# A nanobody on the helix and strands of Prp

The nanobody in this study covers a mixed surface on the ribosomal processing cysteine protease Prp from Eubacteriales. The site comprises a helix bearing both hydrophobic and acidic side chains, neighbouring strands, and a loop near the C-terminus. All structures and binding effects described here are a prediction model's judgements, not measurements.

Target: MEQKSRQAVWRVYRSISMLSIQIEWSKEKFELNVVGHAGYAEHGKDIVCAAVSVIVGMLANEIENHEEMYPGQQVEVKSGLAMIHTAYRSKLRANIVFGMVVDALLALEEQYPEYIKILISKTMGVWG

Starting nanobody: EVQLVESGGGLVQAGGSLRLSCVASGIPVAIALLAWYRQPPGNERDWVATIYRRKKEYADSVKGRFTVSRDNAKNTLYLQMNSLEPEDTATYYCWDILNGIWGQGTLVTVSS

The predicted pose of the binder on its target:
Amino acid sequence: MEQKSRQAVWRVYRSISMLSIQIEWSKEKFELNVVGHAGYAEHGKDIVCAAVSVIVGMLANEIENHEEMYPGQQVEVKSGLAMIHTAYRSKLRANIVFGMVVDALLALEEQYPEYIKILISKTMGVWG
Amino acid sequence: EVQLVESGGGLVQAGGSLRLSCVASGIPVAIALLAWYRQPPGNERDWVATIYRRKKEYADSVKGRFTVSRDNAKNTLYLQMNSLEPEDTATYYCWDILNGIWGQGTLVTVSS
């Protein structure tokens, strides 16, 4: 009873978030930060979270399998947080890979706008 | 290779409207990650708007007044500026984020 009640309270505190996706993409770097949960459905049944996890996982796999192309890469993926930050050696490869990832995420935002919010390069308001 | 040329700046009275253009060459605007920045006299450059595919983002100071768009056939990026205020006075630049290329800028002056 007590463990059930604590889990229910904990789920209530976490259930109202949406996925916040921040993308920084410049000549020199790509940074993807995914925070939160979509809250589309219960844990284990949330197809929006599952779709985002697959897209993030594909990018993580690309970076892991081609480390020489992604200098300074940092990849952290866990429940409620994904962080993929990297430089890249090939503009052509990066445009293809990151373009596919960003396009897929934008398509999900269009389908599920109440559960996903994407910001691209908002933190680049300062000319560097 | 990639070149961006801004135009359409000028003198306009407060409350007026102006449309800026940025003609691109060397990259299709349809697939580019493009932004508008502005540099007020004697100040640092400020982000104004970003466009990628159908996704458009705006600085809070211009939201609701400015609209970014593009014409893929003319390979041109636009910034429609409405309800202009003297604080909008600046040199406006378009920026190709992924190639690291600026335009030369176009001056907008908003008088009281």

Numbering runs sequentially along each chain, without an antibody scheme. Each step alters the reference, meaning the best design so far, and is compared with it. Substitutions carry forward only when the variant becomes the reference.

## CDR1 and the rim of the site

Step 1 makes A30R and I31D in CDR1, and predicted affinity is higher. Neither position touches Prp consistently before or after, so the contacts do not explain the gain. The variant becomes the reference.

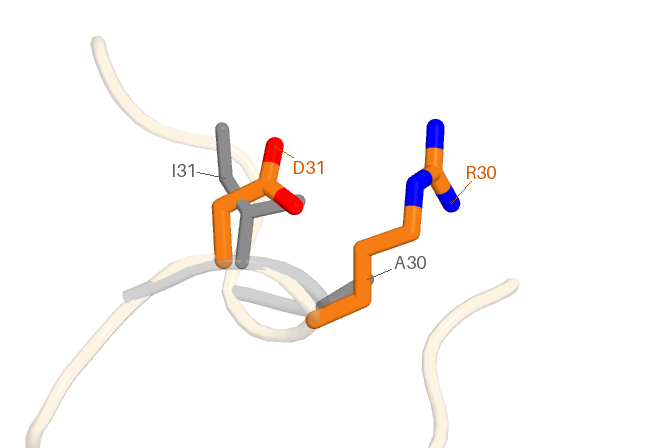
A30R and I31D, with old side chains gray and new ones orange; target residues, otherwise blue, are too distant to be drawn. Here and below, any dashes link polar atoms that lie close in one sampled model; only those that persist from model to model count as bonds in the text.

## CDR3 along the strand, CDR2 along the helix

Step 2 combines R54M in CDR2 with L98V in CDR3 and scores far below the reference. Arg54 forms a salt bridge with Prp's Glu110, while Leu98 rests against the target's Trp25 and Ser26. Methionine removes the charge and valine shortens the hydrophobic reach. Either could matter, but the variant cannot be placed reliably on Prp.

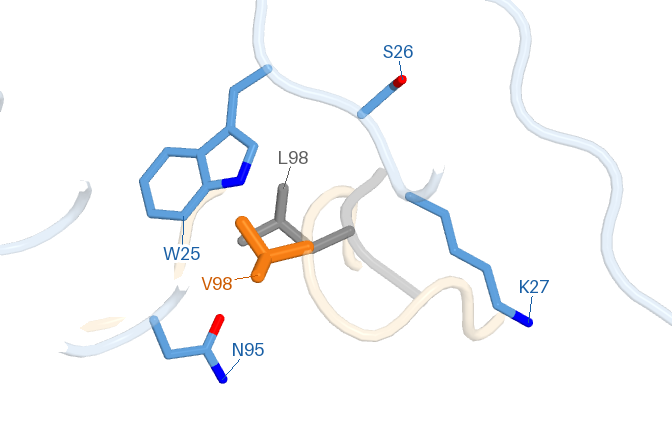
L98V beside target residues Trp25, Ser26, Lys27 and Asn95.

In step 3, G100D in CDR3 is predicted to be helpful and is kept. Glycine only grazes Prp's Lys27, whereas aspartate lies against it. Added contact with a positive residue plausibly outweighs repulsion from the target's nearby Glu28.

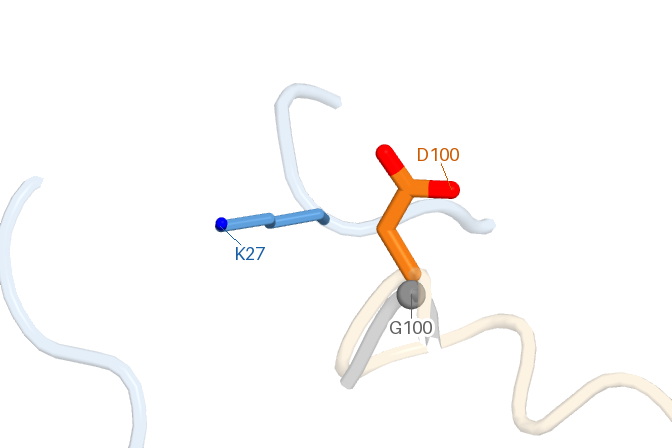
G100D beside the target's Lys27.

Step 4 pairs R54N with L98D, and the predicted effect is strongly negative. No dependable binding geometry emerges. Asparagine cannot replace the salt bridge to Prp's Glu110, and aspartate would put a charge where leucine covers the target's Trp25, probably at a cost in desolvation.

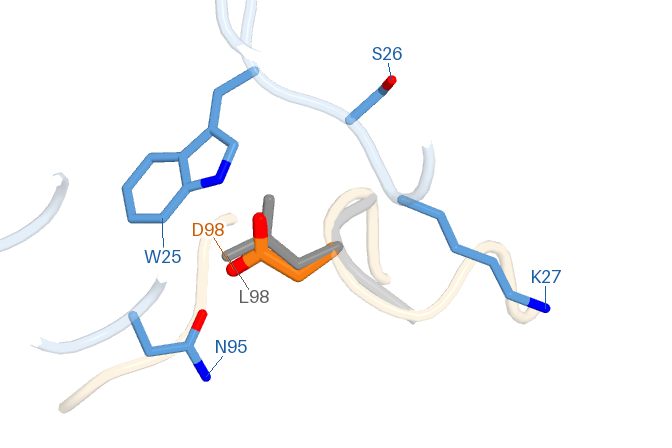
L98D, overlaid on the earlier pose, with target residues Trp25, Ser26 and Lys27.

With R53H and R54K in CDR2, step 5 is expected to give a weaker binder. Lys54 preserves the salt bridge to Prp's Glu110, but His53 makes only a hydrogen bond to the target's Asp103, where arginine forms an ion pair. The nanobody's Tyr52 also gains a hydrogen bond to that aspartate. The lost ion pair is a likely cause, although the substitutions are not tested separately.

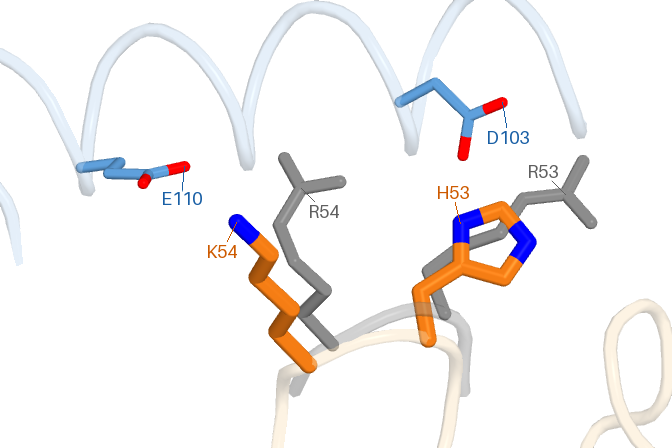
R53H and R54K with the target's Asp103 and Glu110.

Step 6 introduces L98M and D100E, and predicted affinity is lower. Met98 still meets Prp's Trp25 but loses Ser26. Glu100, like aspartate, lies against the target's Lys27 and near Glu28. The lost contact suggests that branched leucine fits better than linear methionine, though the longer acid may contribute.

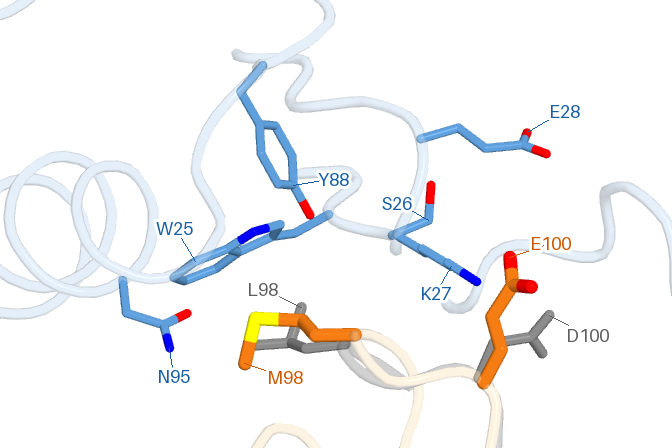
L98M and D100E with target residues Trp25, Ser26, Lys27 and Glu28.

Step 7 places L98Y and D100L at the same positions and is predicted to be very harmful. The modelled complex is too uncertain to assign contacts. Tyrosine may be too bulky for leucine's place at Prp's Trp25 and Ser26, and Leu100 offers no charge to complement the target's Lys27.

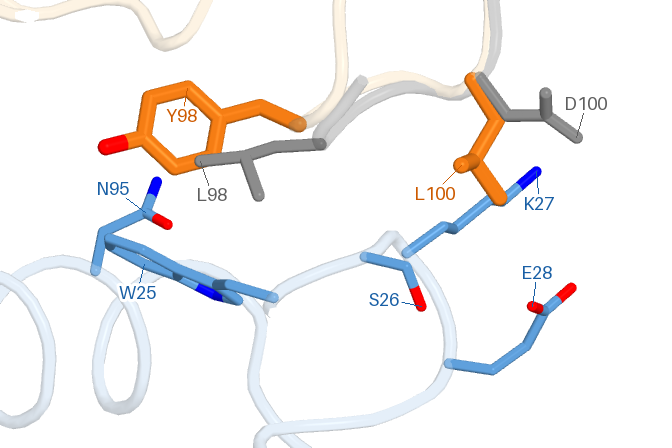
L98Y and D100L, overlaid on the earlier pose, with target residues Trp25 through Glu28.

## The C-terminal strand and loop

Step 8, E57Q in CDR2 with I97Y in CDR3, scores above the reference and replaces it. Gln57 keeps glutamate's contacts, lying against Prp's Leu119 and Ile120 and hydrogen bonding to the latter's backbone. Where Ile97 leans on the target's Ser26, Tyr97 touches Met124 and hydrogen bonds to the backbone of Ser121. Its main chain also pairs with that of Prp's Lys27, a bond seen in the starting design.

Elsewhere, the nanobody's Leu33 gains contact with Prp's Trp25, and Asp100 is no longer close to the target's Glu28. Tyrosine's reach and polar tip offer an attractive explanation, but the gain belongs to the pair.

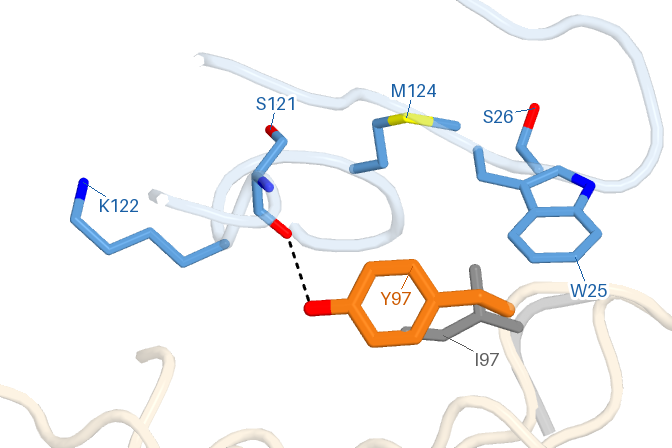
I97Y among target residues Trp25, Ser26, Ser121 and Met124.

## The hydrophobic patch around Prp's Trp25

Step 9 makes Y52Q in CDR2 together with L98W, and predicted affinity is much lower. In the reference, Tyr52 spans Prp's Trp25, Val102, Leu106 and Ile120, linking helix and strands. The variant has no trustworthy placement. Glutamine lacks the broad nonpolar ring, and tryptophan may crowd the site that leucine occupies.

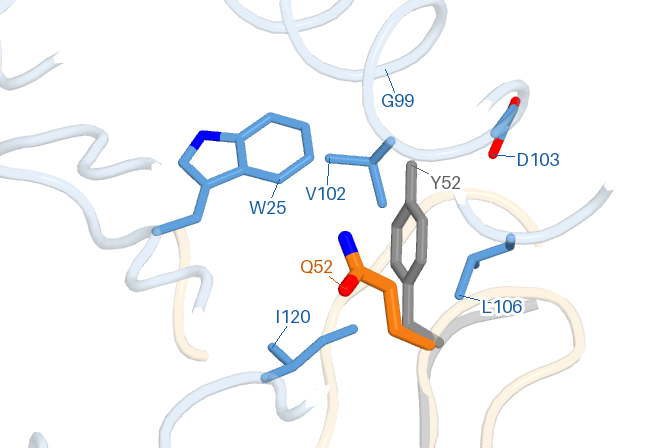
Y52Q, overlaid on the earlier pose, with target residues Trp25, Val102, Leu106 and Ile120.

In step 10, Y52I alone has a large negative predicted effect. Of tyrosine's partners on Prp, isoleucine retains only Ile120. The nanobody's Leu33, Lys55 and Gln57 also lose packing against the target's Ile120, Ile118 and Leu119, respectively, although Arg53 gains contact with Prp's Gly99. Hydrophobicity alone appears insufficient: the long, flat ring probably both covers the patch and seats its neighbours.

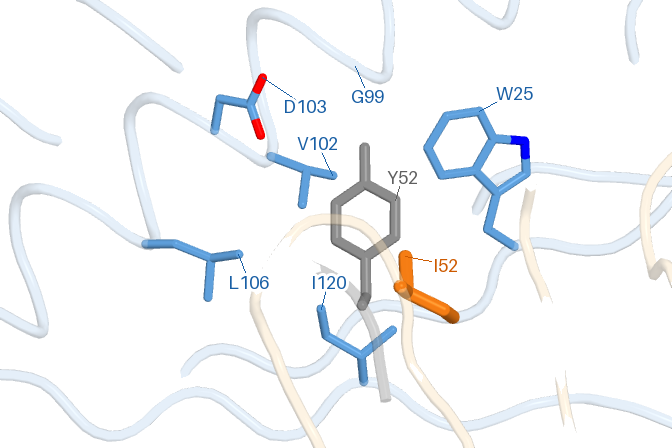
Y52I with target residues Trp25, Val102, Leu106 and Ile120.

Step 11 joins Y52V to Y97N and is expected to yield a far weaker binder. Valine likewise reaches only Prp's Ile120. Asn97 touches the target's Ser26 and hydrogen bonds to the Trp25 backbone, giving up tyrosine's links to Lys27, Ser121 and Met124. The nanobody's Trp95 and Trp102 both lose contact with Prp's Gly125, suggesting that the loop is less well held too.

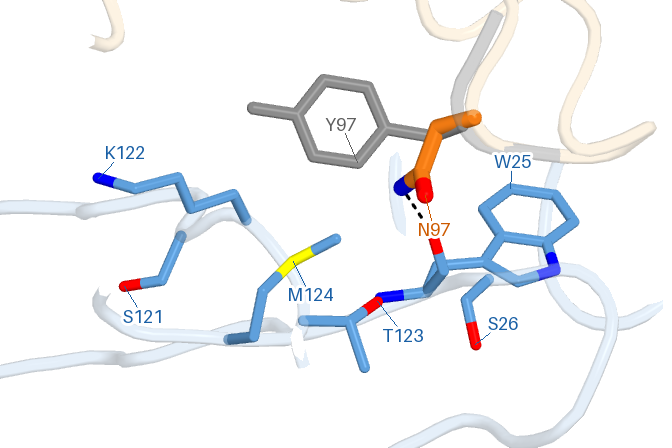
Y97N with target residues Trp25, Ser26, Ser121 and Met124.

L33E in CDR1, the sole substitution of step 12, scores far below the reference. Leu33 sits against Prp's Trp25 and Ile120, and with glutamate there the model finds no convincing arrangement. Burying a carboxylate against these nonpolar side chains is the probable penalty.

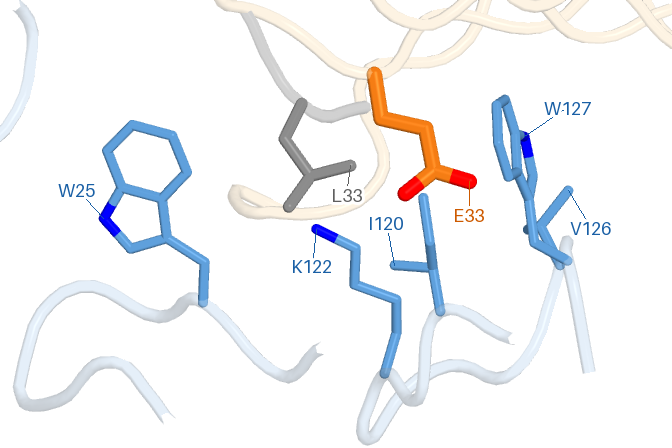
L33E near target residues Trp25, Ile120 and Lys122.

Step 13 brings Y52R and D100R, a combination predicted to be severely harmful. The new contacts cannot be assigned with confidence. Arg52 would bring charge into the hydrophobic patch, and Arg100 would face Prp's Lys27 with a like charge, so either could be responsible.

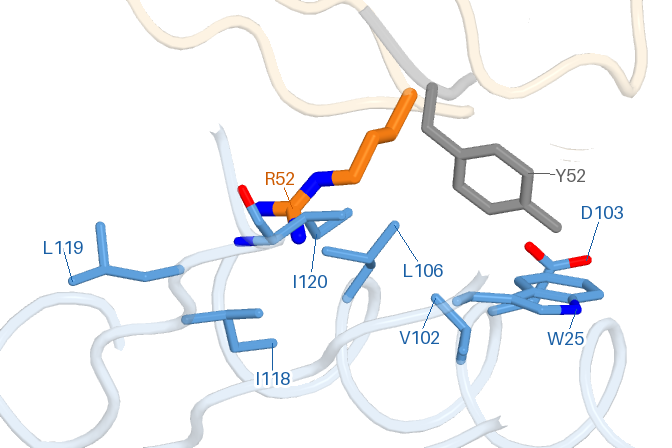
Y52R, overlaid on the earlier pose, with target residues Trp25, Val102, Leu106 and Ile120.

## The loop and helix flanking the patch

For Q57M with Y97D in step 14, predicted affinity is sharply lower. Met57 lacks glutamine's hydrogen-bonding amide and keeps no lasting contact with Prp. The nanobody shifts, and Asp97 exchanges tyrosine's partners for the target's Lys122 and Thr123, hydrogen bonding to the latter. Arg53 and Arg54 gain packing on the helix, but Leu33 and Tyr52 both leave Prp's Trp25. The new contacts apparently cannot compensate for those lost.

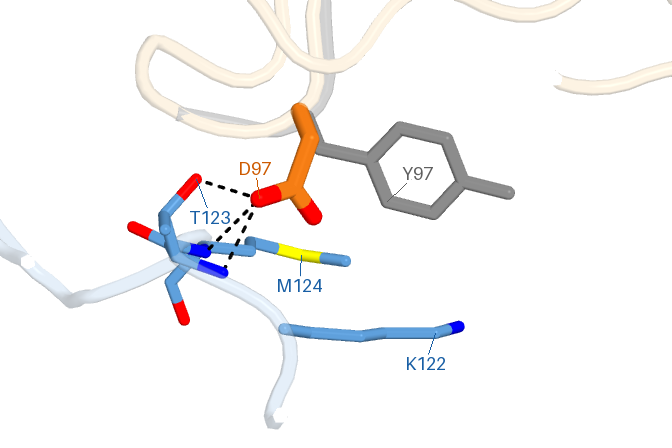
Y97D with target residues Lys122, Thr123 and Met124, the old binder overlaid on the new pose.

Step 15 makes R54N alone, which is predicted to be harmless but of no clear benefit, so the reference stands. The salt bridge to Prp's Glu110 disappears, as do contacts from the nanobody's Trp95 and Trp102 to the target's Met124 and Gly125, respectively. The ion pair therefore seems dispensable, perhaps because water competes for it. This points to L98D as the main liability in step 4, although the reference has since changed.

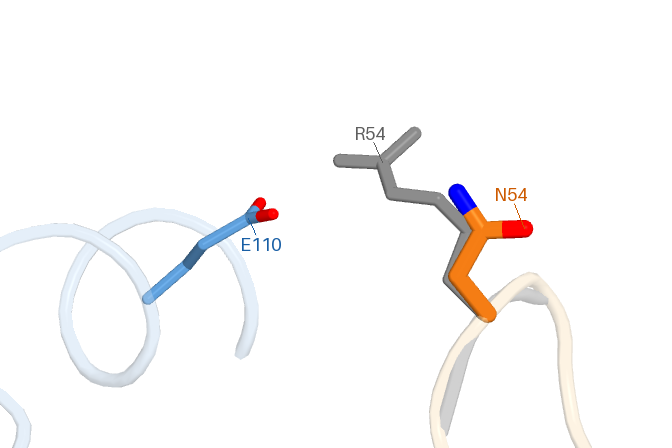
R54N beside the target's Glu110.

Step 16 combines L33F and Y97L, with a strongly negative predicted effect. Phe33 keeps leucine's partners, Prp's Trp25 and Ile120, but the nanobody's Tyr52 loses both. Leu97 merely brushes the target's Ser26 and Lys27, without tyrosine's hydrogen bonds or its contact with Met124. Phenylalanine may displace Tyr52 while leucine releases the loop, but their contributions cannot be separated.

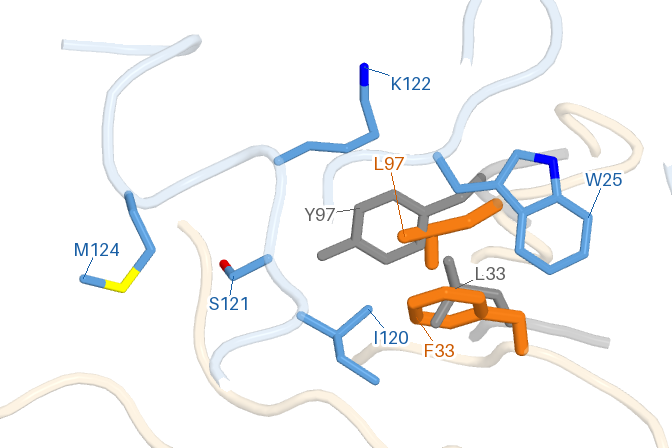
Y97L and L33F with target residues Trp25, Ile120, Ser121 and Met124.

## The interface as a whole

The best design is the reference established in step 8, carrying A30R, I31D, E57Q, I97Y and G100D. Its predicted affinity is far higher than that of the starting nanobody, and its interface is modelled with moderate confidence.

Final nanobody: EVQLVESGGGLVQAGGSLRLSCVASGIPVRDALLAWYRQPPGNERDWVATIYRRKKQYADSVKGRFTVSRDNAKNTLYLQMNSLEPEDTATYYCWDYLNDIWGQGTLVTVSS

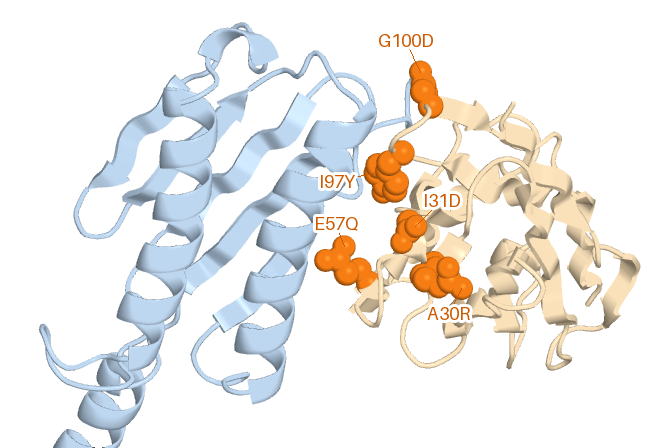
The final complex, with Prp pale blue, the nanobody pale orange and the side chains that differ from the start as orange spheres.

The predictions favor a binder that covers Prp's Trp25 and its nonpolar neighbours with closely fitted side chains: an aromatic tyrosine at nanobody position 52 and leucines at 33 and 98. Single substitutions support the first two choices. The case for Leu98 rests on paired substitutions, all of which score lower.

Around this core, they favor Tyr97 reaching the target's C-terminal loop, together with a hydrogen-bonding glutamine at 57 and an aspartate at 100 beside Prp's Lys27. Arg53 appears worth keeping opposite the target's Asp103, whereas position 54 tolerates neutral asparagine. Arg30 and Asp31 are favored as a pair, without an evident contact.

The changes to avoid, by these predictions, are charge at 33 or 98, and probably at 52, along with smaller aliphatic residues at 52. Resizing Leu33 or Leu98, or shortening Tyr97, also looks risky, though that evidence comes only from combined substitutions.